# Side-chain swaps in a minibinder for molybdopterin synthase

An arginine projects from a helix of the bacterial molybdopterin synthase catalytic subunit, placing a positive charge beside a patch of leucines and a neighboring strand. This site is the target of an 89-residue minibinder.

Target sequence: MNITTMMEQIKQHPDYHKAGMILCHNGVVRGTSREGDEVTGLELTVDHERLDQILSEQKKRPGIIEILVHINEGKSLAVGDDVMFLVVAGDIRENVLGSLTDTLNLIKAEVTSKKQYYKQAKK

Starting binder: MRKFKILEAEAEYDKKFDVVDIFLKAEDVETGEVEYLYLIYLPELADDFDAYIADAKNFEGEKYTFWGPQIVLDEEEIEELVDEALKNN

This is the structural model for those sequences.
């Protein structure tokens, strides 16, 4: 799954003609913290029941055409690997931004749990 | 995955939505192809993930192209642009 494929899915949506903005978020694994600790990998777990509830609610907001999400869960992700894609299509920037930011906040707070892996002193 | 070197950049803080709009002229490091990229940075969401956002539909007529997860940028340069935009507004 990549964001280009998700964009193509949105363009096939029956209401695509109502879209004035498509906004895409891409989370990527960072290599180091500000203090210099090296991250060697990341693994996520996802609460799919909570995710489905969030998406269903957010899609009901005024002006929202579609919300697509892909989270690379249950596998070890290396530095530079994609963590997630979130794509929101809607009528105007105000509605799209509102929905995207709320959805990201809820996913971060209630849906994903992460485990970071690193090596002592060398990474 | 396409790696880009930033040639020119503008970043503007949008106070209404608390985001930073980022406009880039960038060069593909392997092909030399120049692209115009539009990103929206969300300061409140940048803790654990990079928060770059592209609006692909609005770029065709304004010299900005969609970029997706297949595009890699220098994160420190982006963070400096964001910090400058937030400081000046």
């Amino acid at each position: 799954m990549n964001i280009t494929t998700m964009m193509e899915q949105i363009k096939q949506h029956p209401d695509y003609h109502k879209a004035g903005m498509i906004l895409c978020h891409n989370g990527v694994v960072r290599g180091t913290s500000r203090e210099g600790d090296e991250v060697t990998g990341l693994e996520l777990t996802v609460d799919h029941e909570r995710l489905d509830q969030i998406l269903s609610e957010q899609k009901k907001r005024p002006g929202i055409i579609e919300i697509l999400v892909h989270i690379n869960e249950g596998k070890s992700l290396a530095v530079g690997d994609d963590v997630m894609f979130l794509v929101v299509a809607g009528d105007i920037r105000e509605n799209v931004l509102g929905s995207l930011t709320d959805t990201l906040n809820l996913i971060k707070a209630e849906v994903t749990s992460k485990k970071q892996y690193y090596k002592q002193a060398k990474k | 995955m396409r790696k880009f070197k930033i040639l020119e950049a503008e970043a503007e803080y949008d106070k209404k939505f608390d985001v930073v709009d980022i406009f880039l002229k960038a060069e593909d490091v392997e092909t030399g192809e120049v692209e115009y990229l539009y990103l929206i940075y969300l300061p409140e969401l940048a803790d654990d993930f990079d928060a770059y956002i592209a609006d692909a539909k609005n770029f065709e007529g304004e010299k900005y192209t969609f970029w997706g997860p297949q595009i890699v940028l220098d994160e420190e340069e982006i963070e400096e642009l964001v910090d400058e935009a937030l400081k000046n507004n």

All structures here are computational predictions, and all outcomes are calculated from their interfaces rather than measured. Each step makes one or more swaps in the template, meaning the best design so far.

Step 1. What does V to N at position 19 do? Prediction: affinity is expected to decrease, so the template stays. The valine, on the binder's second strand, only grazes target R93, yet with asparagine the binder cannot be placed reliably. That faint contact explains little, though a polar amide may suit the strand poorly.

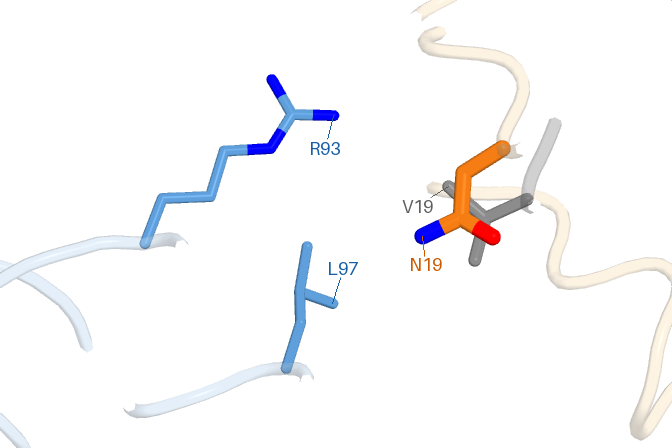
V to N at position 19, with the old side chain gray, the new one orange, and target R93 and L97 blue. Each close-up shows one of several predicted models, with close polar atoms joined by dashes; the text goes by what most predictions agree on, which may be fewer bonds.

Step 2. What happens with L to F at position 45, K to Y at position 57 and P to E at position 69? Prediction: this is a better predicted binder and becomes the template. Loop residue F45 keeps leucine's contacts with target T101, L104 and N105, offering that helix a broader face. On the fourth strand, Y57 rests on target I22, whereas lysine met Y16 and A19. Loop position 69 stays peripheral. Elsewhere, binder E44 and G68 gain hydrogen bonds to target N105 and T4, respectively. No single swap can take the credit.

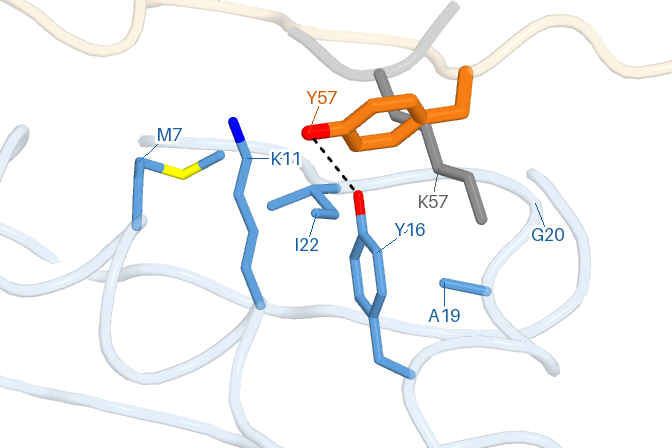
K to Y at position 57, with target Y16, A19 and I22.

Step 3. How does I to P at position 53 fare? Prediction: computed affinity is about the same, and isoleucine stays. Both side chains only skim target H25 and N26. Proline often disrupts strands, but this spot on the fourth strand appears to tolerate it.

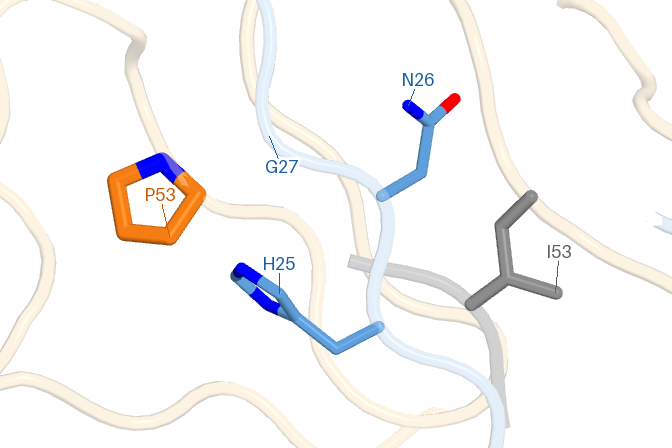
I to P at position 53, overlaid near target H25, N26 and G27.

Step 4. What about F to Y at position 59? Prediction: the calculation has no real preference, so the template stands. The loop phenylalanine lies against target G20, while tyrosine finds no lasting partner. That contact seems to contribute little here.

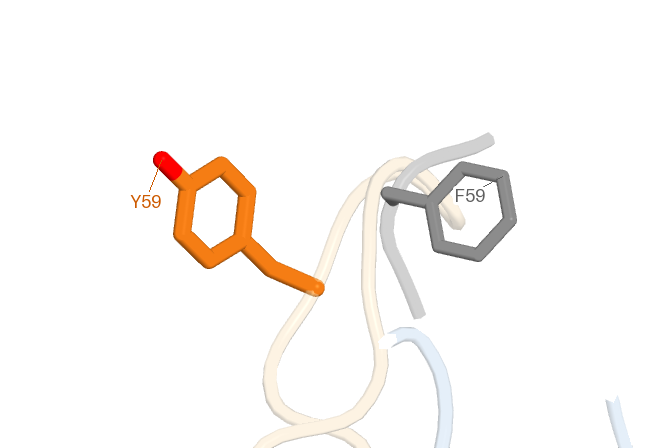
F to Y at position 59, with the old binder laid onto the new pose.

Step 5. What follows from D to W at position 50? Prediction: modelled affinity holds level, and the swap is dropped. The loop aspartate brushes target R30, and tryptophan also brushes H25, N26 and V28. A large ring probably adds little unless it is buried.

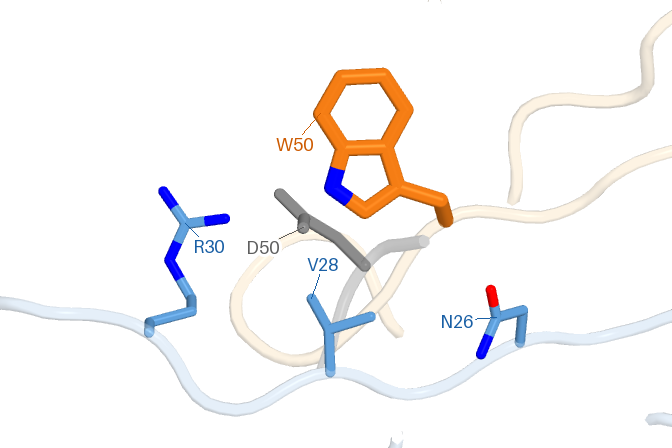
D to W at position 50, with target N26, V28 and R30.

Step 6. How do D to L at position 14, I to S at position 40 and D to Y at position 50 fare together? Prediction: they are strongly disfavored by the calculation and discarded. No reliable binding arrangement emerges. In the template, D14 on the first strand forms a salt bridge with target R93, and I40 on the third presses against target L23 and L97. Since position 50 tolerates tryptophan, the lost charge pair or hydrophobic packing is the likelier cause.

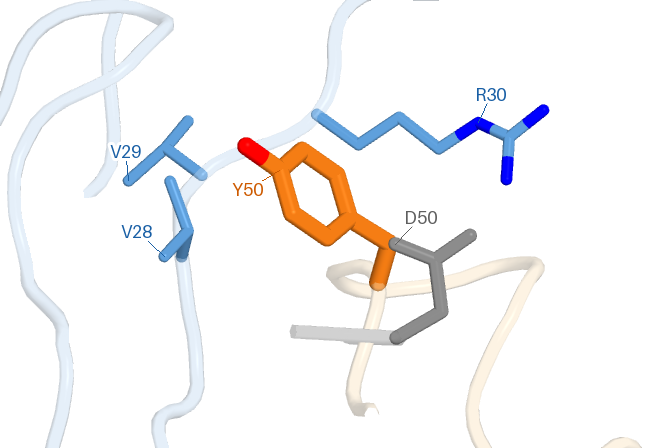
D to Y at position 50, with target V28, V29 and R30.

Step 7. What does D to Q at position 55 do? Prediction: computed affinity increases, and Q55 joins the template. This fourth-strand residue lightly touches target I22 and L23, and now C24 too. Binder V19 gains packing with target L97, and binder Y38 with target M21. Removing a charge beside a largely nonpolar stretch may help the binder settle.

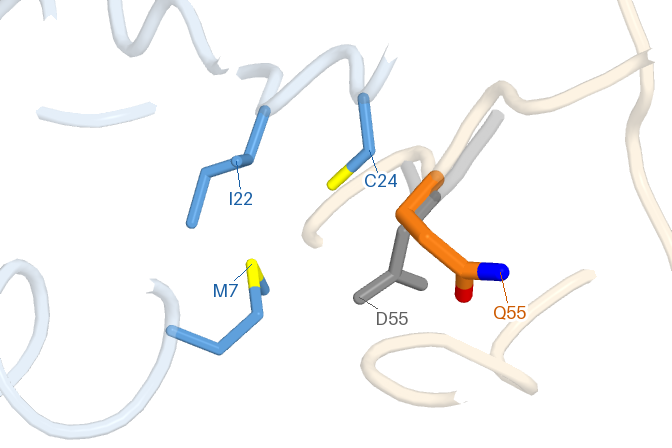
D to Q at position 55, with target M7, I22 and C24.

Step 8. What comes of D to E at position 48? Prediction: expected affinity hardly moves, so aspartate remains. The longer loop residue gives up a salt bridge with target K108 and merely grazes R30. A new bridge between binder K16 and target E94 may compensate.

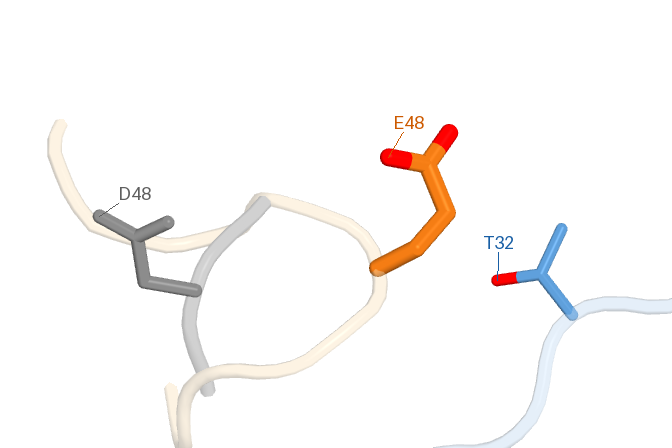
D to E at position 48, overlaid near target T32.

Step 9. What about V to A at position 19, E to D at position 44 and F to L at position 49? Prediction: this is a comparable predicted binder, and the template is unchanged. Alanine loosens the contact with target L97, and the shorter acid loses the hydrogen bond to target N105. Loop position 49 trades target H25 for R30, V39 and Q116, possibly offsetting those losses.

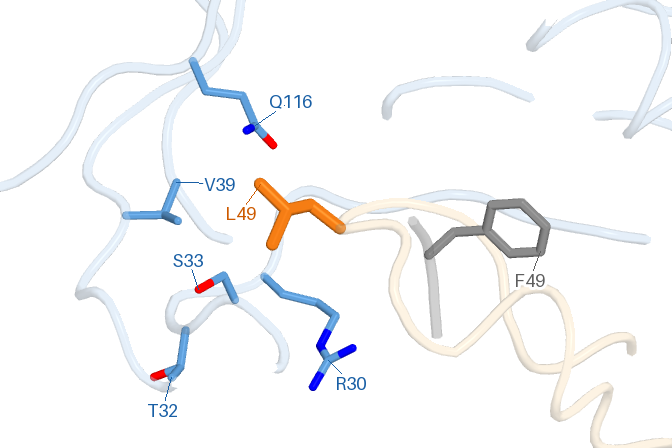
F to L at position 49, overlaid near target R30, V39 and Q116.

Step 10. How does A to D at position 51 fare? Prediction: modelled stability is similar, and alanine stays. Previously without a steady partner, this loop position gains a hydrogen bond to target H25 and a salt bridge with K108. However, binder D48 loses its packing with target K108, and binder V19 with target L97, so the changes may cancel.

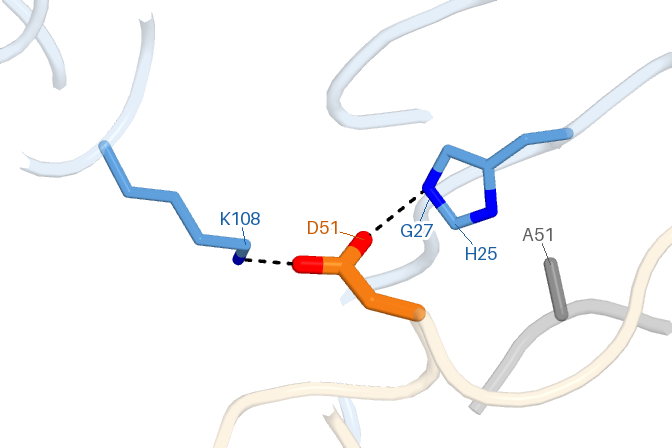
A to D at position 51, overlaid near target H25, G27 and K108.

Step 11. What happens with F to L at position 45, D to P at position 47 and F to I at position 49? Prediction: these loop swaps are expected to destabilize the complex and are dropped. F45 covers target T101, L104, N105 and K108, whereas leucine scarcely reaches L104. Proline loses a backbone hydrogen bond to target R30, and isoleucine loses the packing on target H25. The loop seems to loosen as a whole.

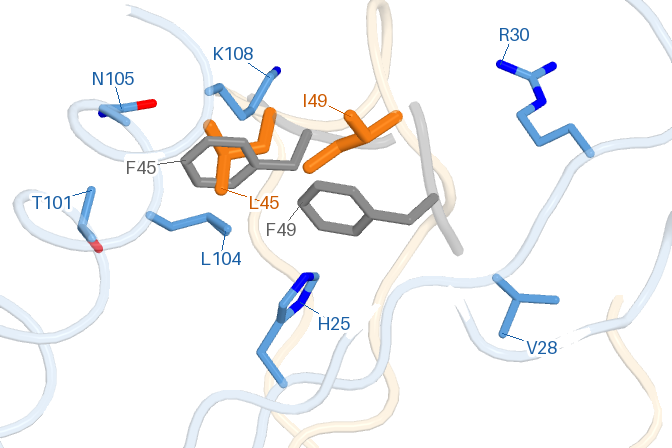
F to I at position 49 and F to L at position 45, with target H25, R30, L104 and K108.

Step 12. What does A to V at position 54 do? Prediction: it is computed to stabilize the complex and is carried forward. Alanine on the fourth strand meets only target L23, while valine also reaches C24, H25 and L100. Binder D50 gains a backbone hydrogen bond to target H25, although binder I40 loses its packing with target L23. Valine suits strands and plausibly fills spare room between the target's strand and helix.

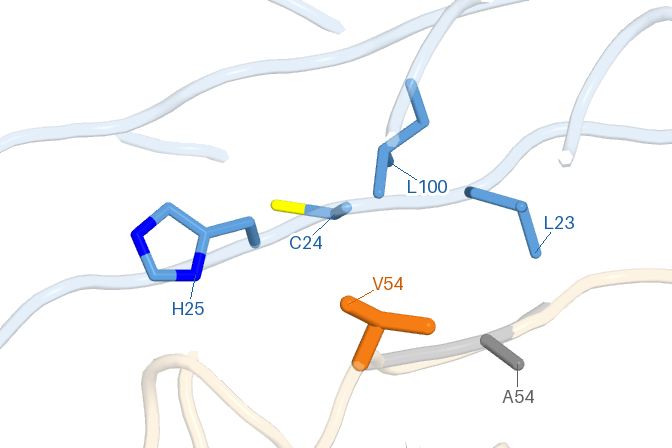
A to V at position 54, overlaid near target L23, C24, H25 and L100.

Step 13. What follows from E to L at position 44, F to S at position 45 and D to E at position 48? Prediction: this is a far poorer predicted binder, so the template stands. Position 44 loses its hydrogen bond to target N105, and serine exchanges the ring's helix packing for a hydrogen bond to target K108. E48 gains a salt bridge with target K114. Earlier swaps at 44 and 48 are tolerated, making the lost ring the leading suspect, though it is not tested alone.

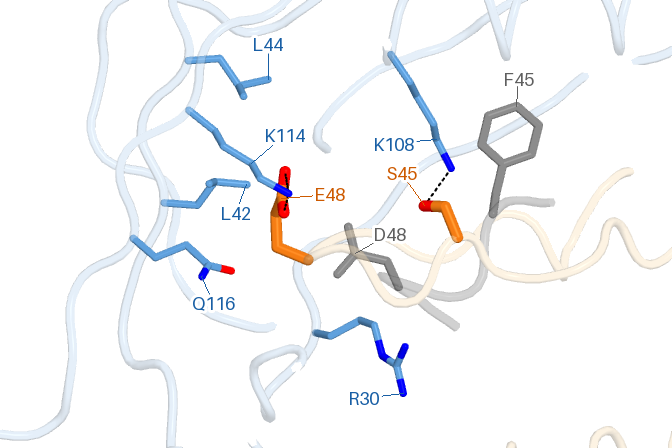
D to E at position 48 and F to S at position 45, overlaid near target L42, K108 and K114.

Step 14. What about N to D at position 58? Prediction: calculated affinity is essentially unchanged, and asparagine remains. This fourth-strand position goes from skimming target G20 and M21 to resting on M21, neither of which offers the new charge a counterpart.

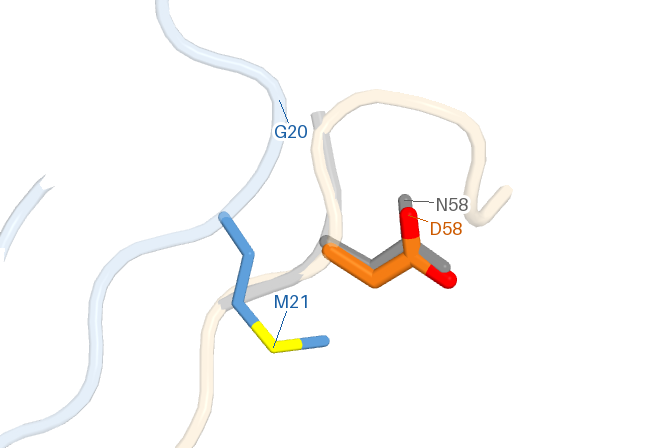
N to D at position 58, with target G20 and M21.

Step 15. How does Q to N at position 70 fare? Prediction: modelled affinity decreases sharply, and glutamine stays. From its loop, Q70 nestles against target I3, N26 and F85 and hydrogen-bonds to N26 and D82. Asparagine keeps only the bond to target D82. It carries the same amide but is one methylene shorter, so reach appears to matter.

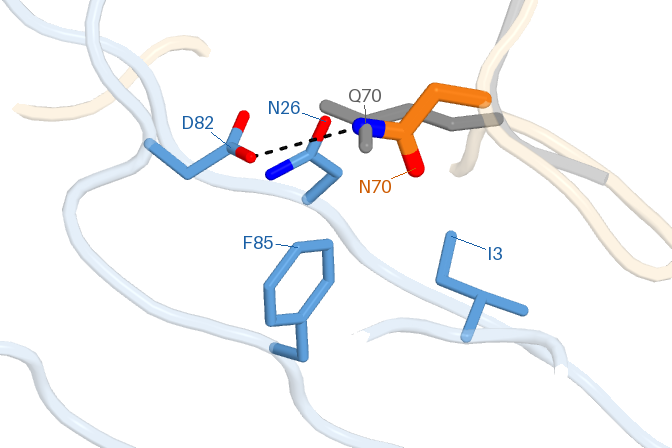
Q to N at position 70, with target I3, N26, D82 and F85.

Step 16. What comes of Q to N at position 55, W to D at position 67 and E to G at position 75? Prediction: the calculation heavily disfavors the set, which is dropped. In the template, Q55 pairs its backbone with target C24, loop residue W67 covers target M7, I22 and C24, and helical E75 forms a salt bridge with target R30. None of the replacements holds a steady contact, and the binder shifts. Putting a charge by that hydrophobic patch is probably costly, but the effects cannot be separated.

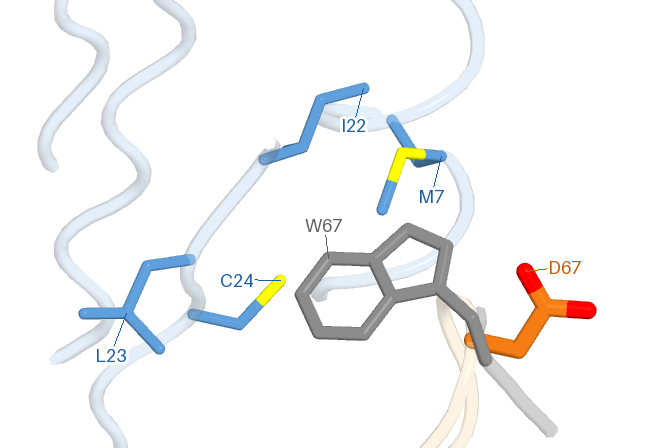
W to D at position 67, with target M7, I22, L23 and C24.

The best design overall comes from step 12 and is a far better predicted binder than the start. It carries F45, V54, Q55, Y57 and E69, and its interface is modelled with confidence.

Final binder: MRKFKILEAEAEYDKKFDVVDIFLKAEDVETGEVEYLYLIYLPEFADDFDAYIVQAYNFEGEKYTFWGEQIVLDEEEIEELVDEALKNN

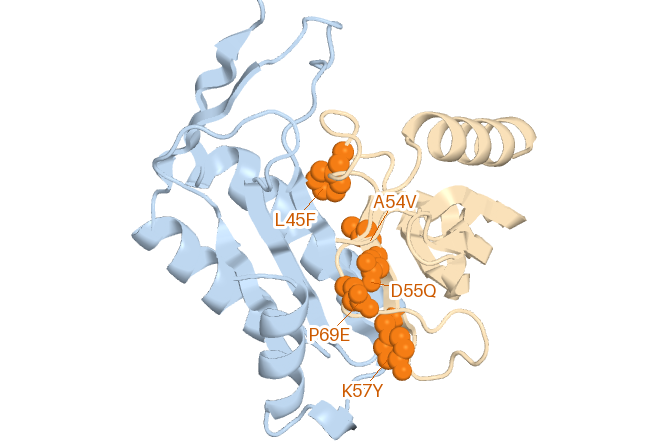
The final complex, with the target pale blue, the binder pale orange and side chains that differ from the start as orange spheres.

So what does this target want? The predictions favor a binder that pairs its backbone with the target's G20 to H25 stretch, using a compact hydrophobic V54 and a neutral Q55. Around that pairing, binder F45 covers the helix at target L104, binder I40 meets target L97, and binder W67 covers target M7 and I22. Binder D14 and D21 answer target R93 with negative charge, as binder E75 does target R30. Support for these surrounding roles comes only from modelled contacts and combined swaps, whereas the preference for glutamine's reach at position 70 is tested directly.

The calculation disfavors shortening binder Q70, placing asparagine at position 19, and combinations that make positions 40, 45 or 67 small and polar. Extra bulk at position 50 or a new salt bridge from position 51 brings no clear predicted gain.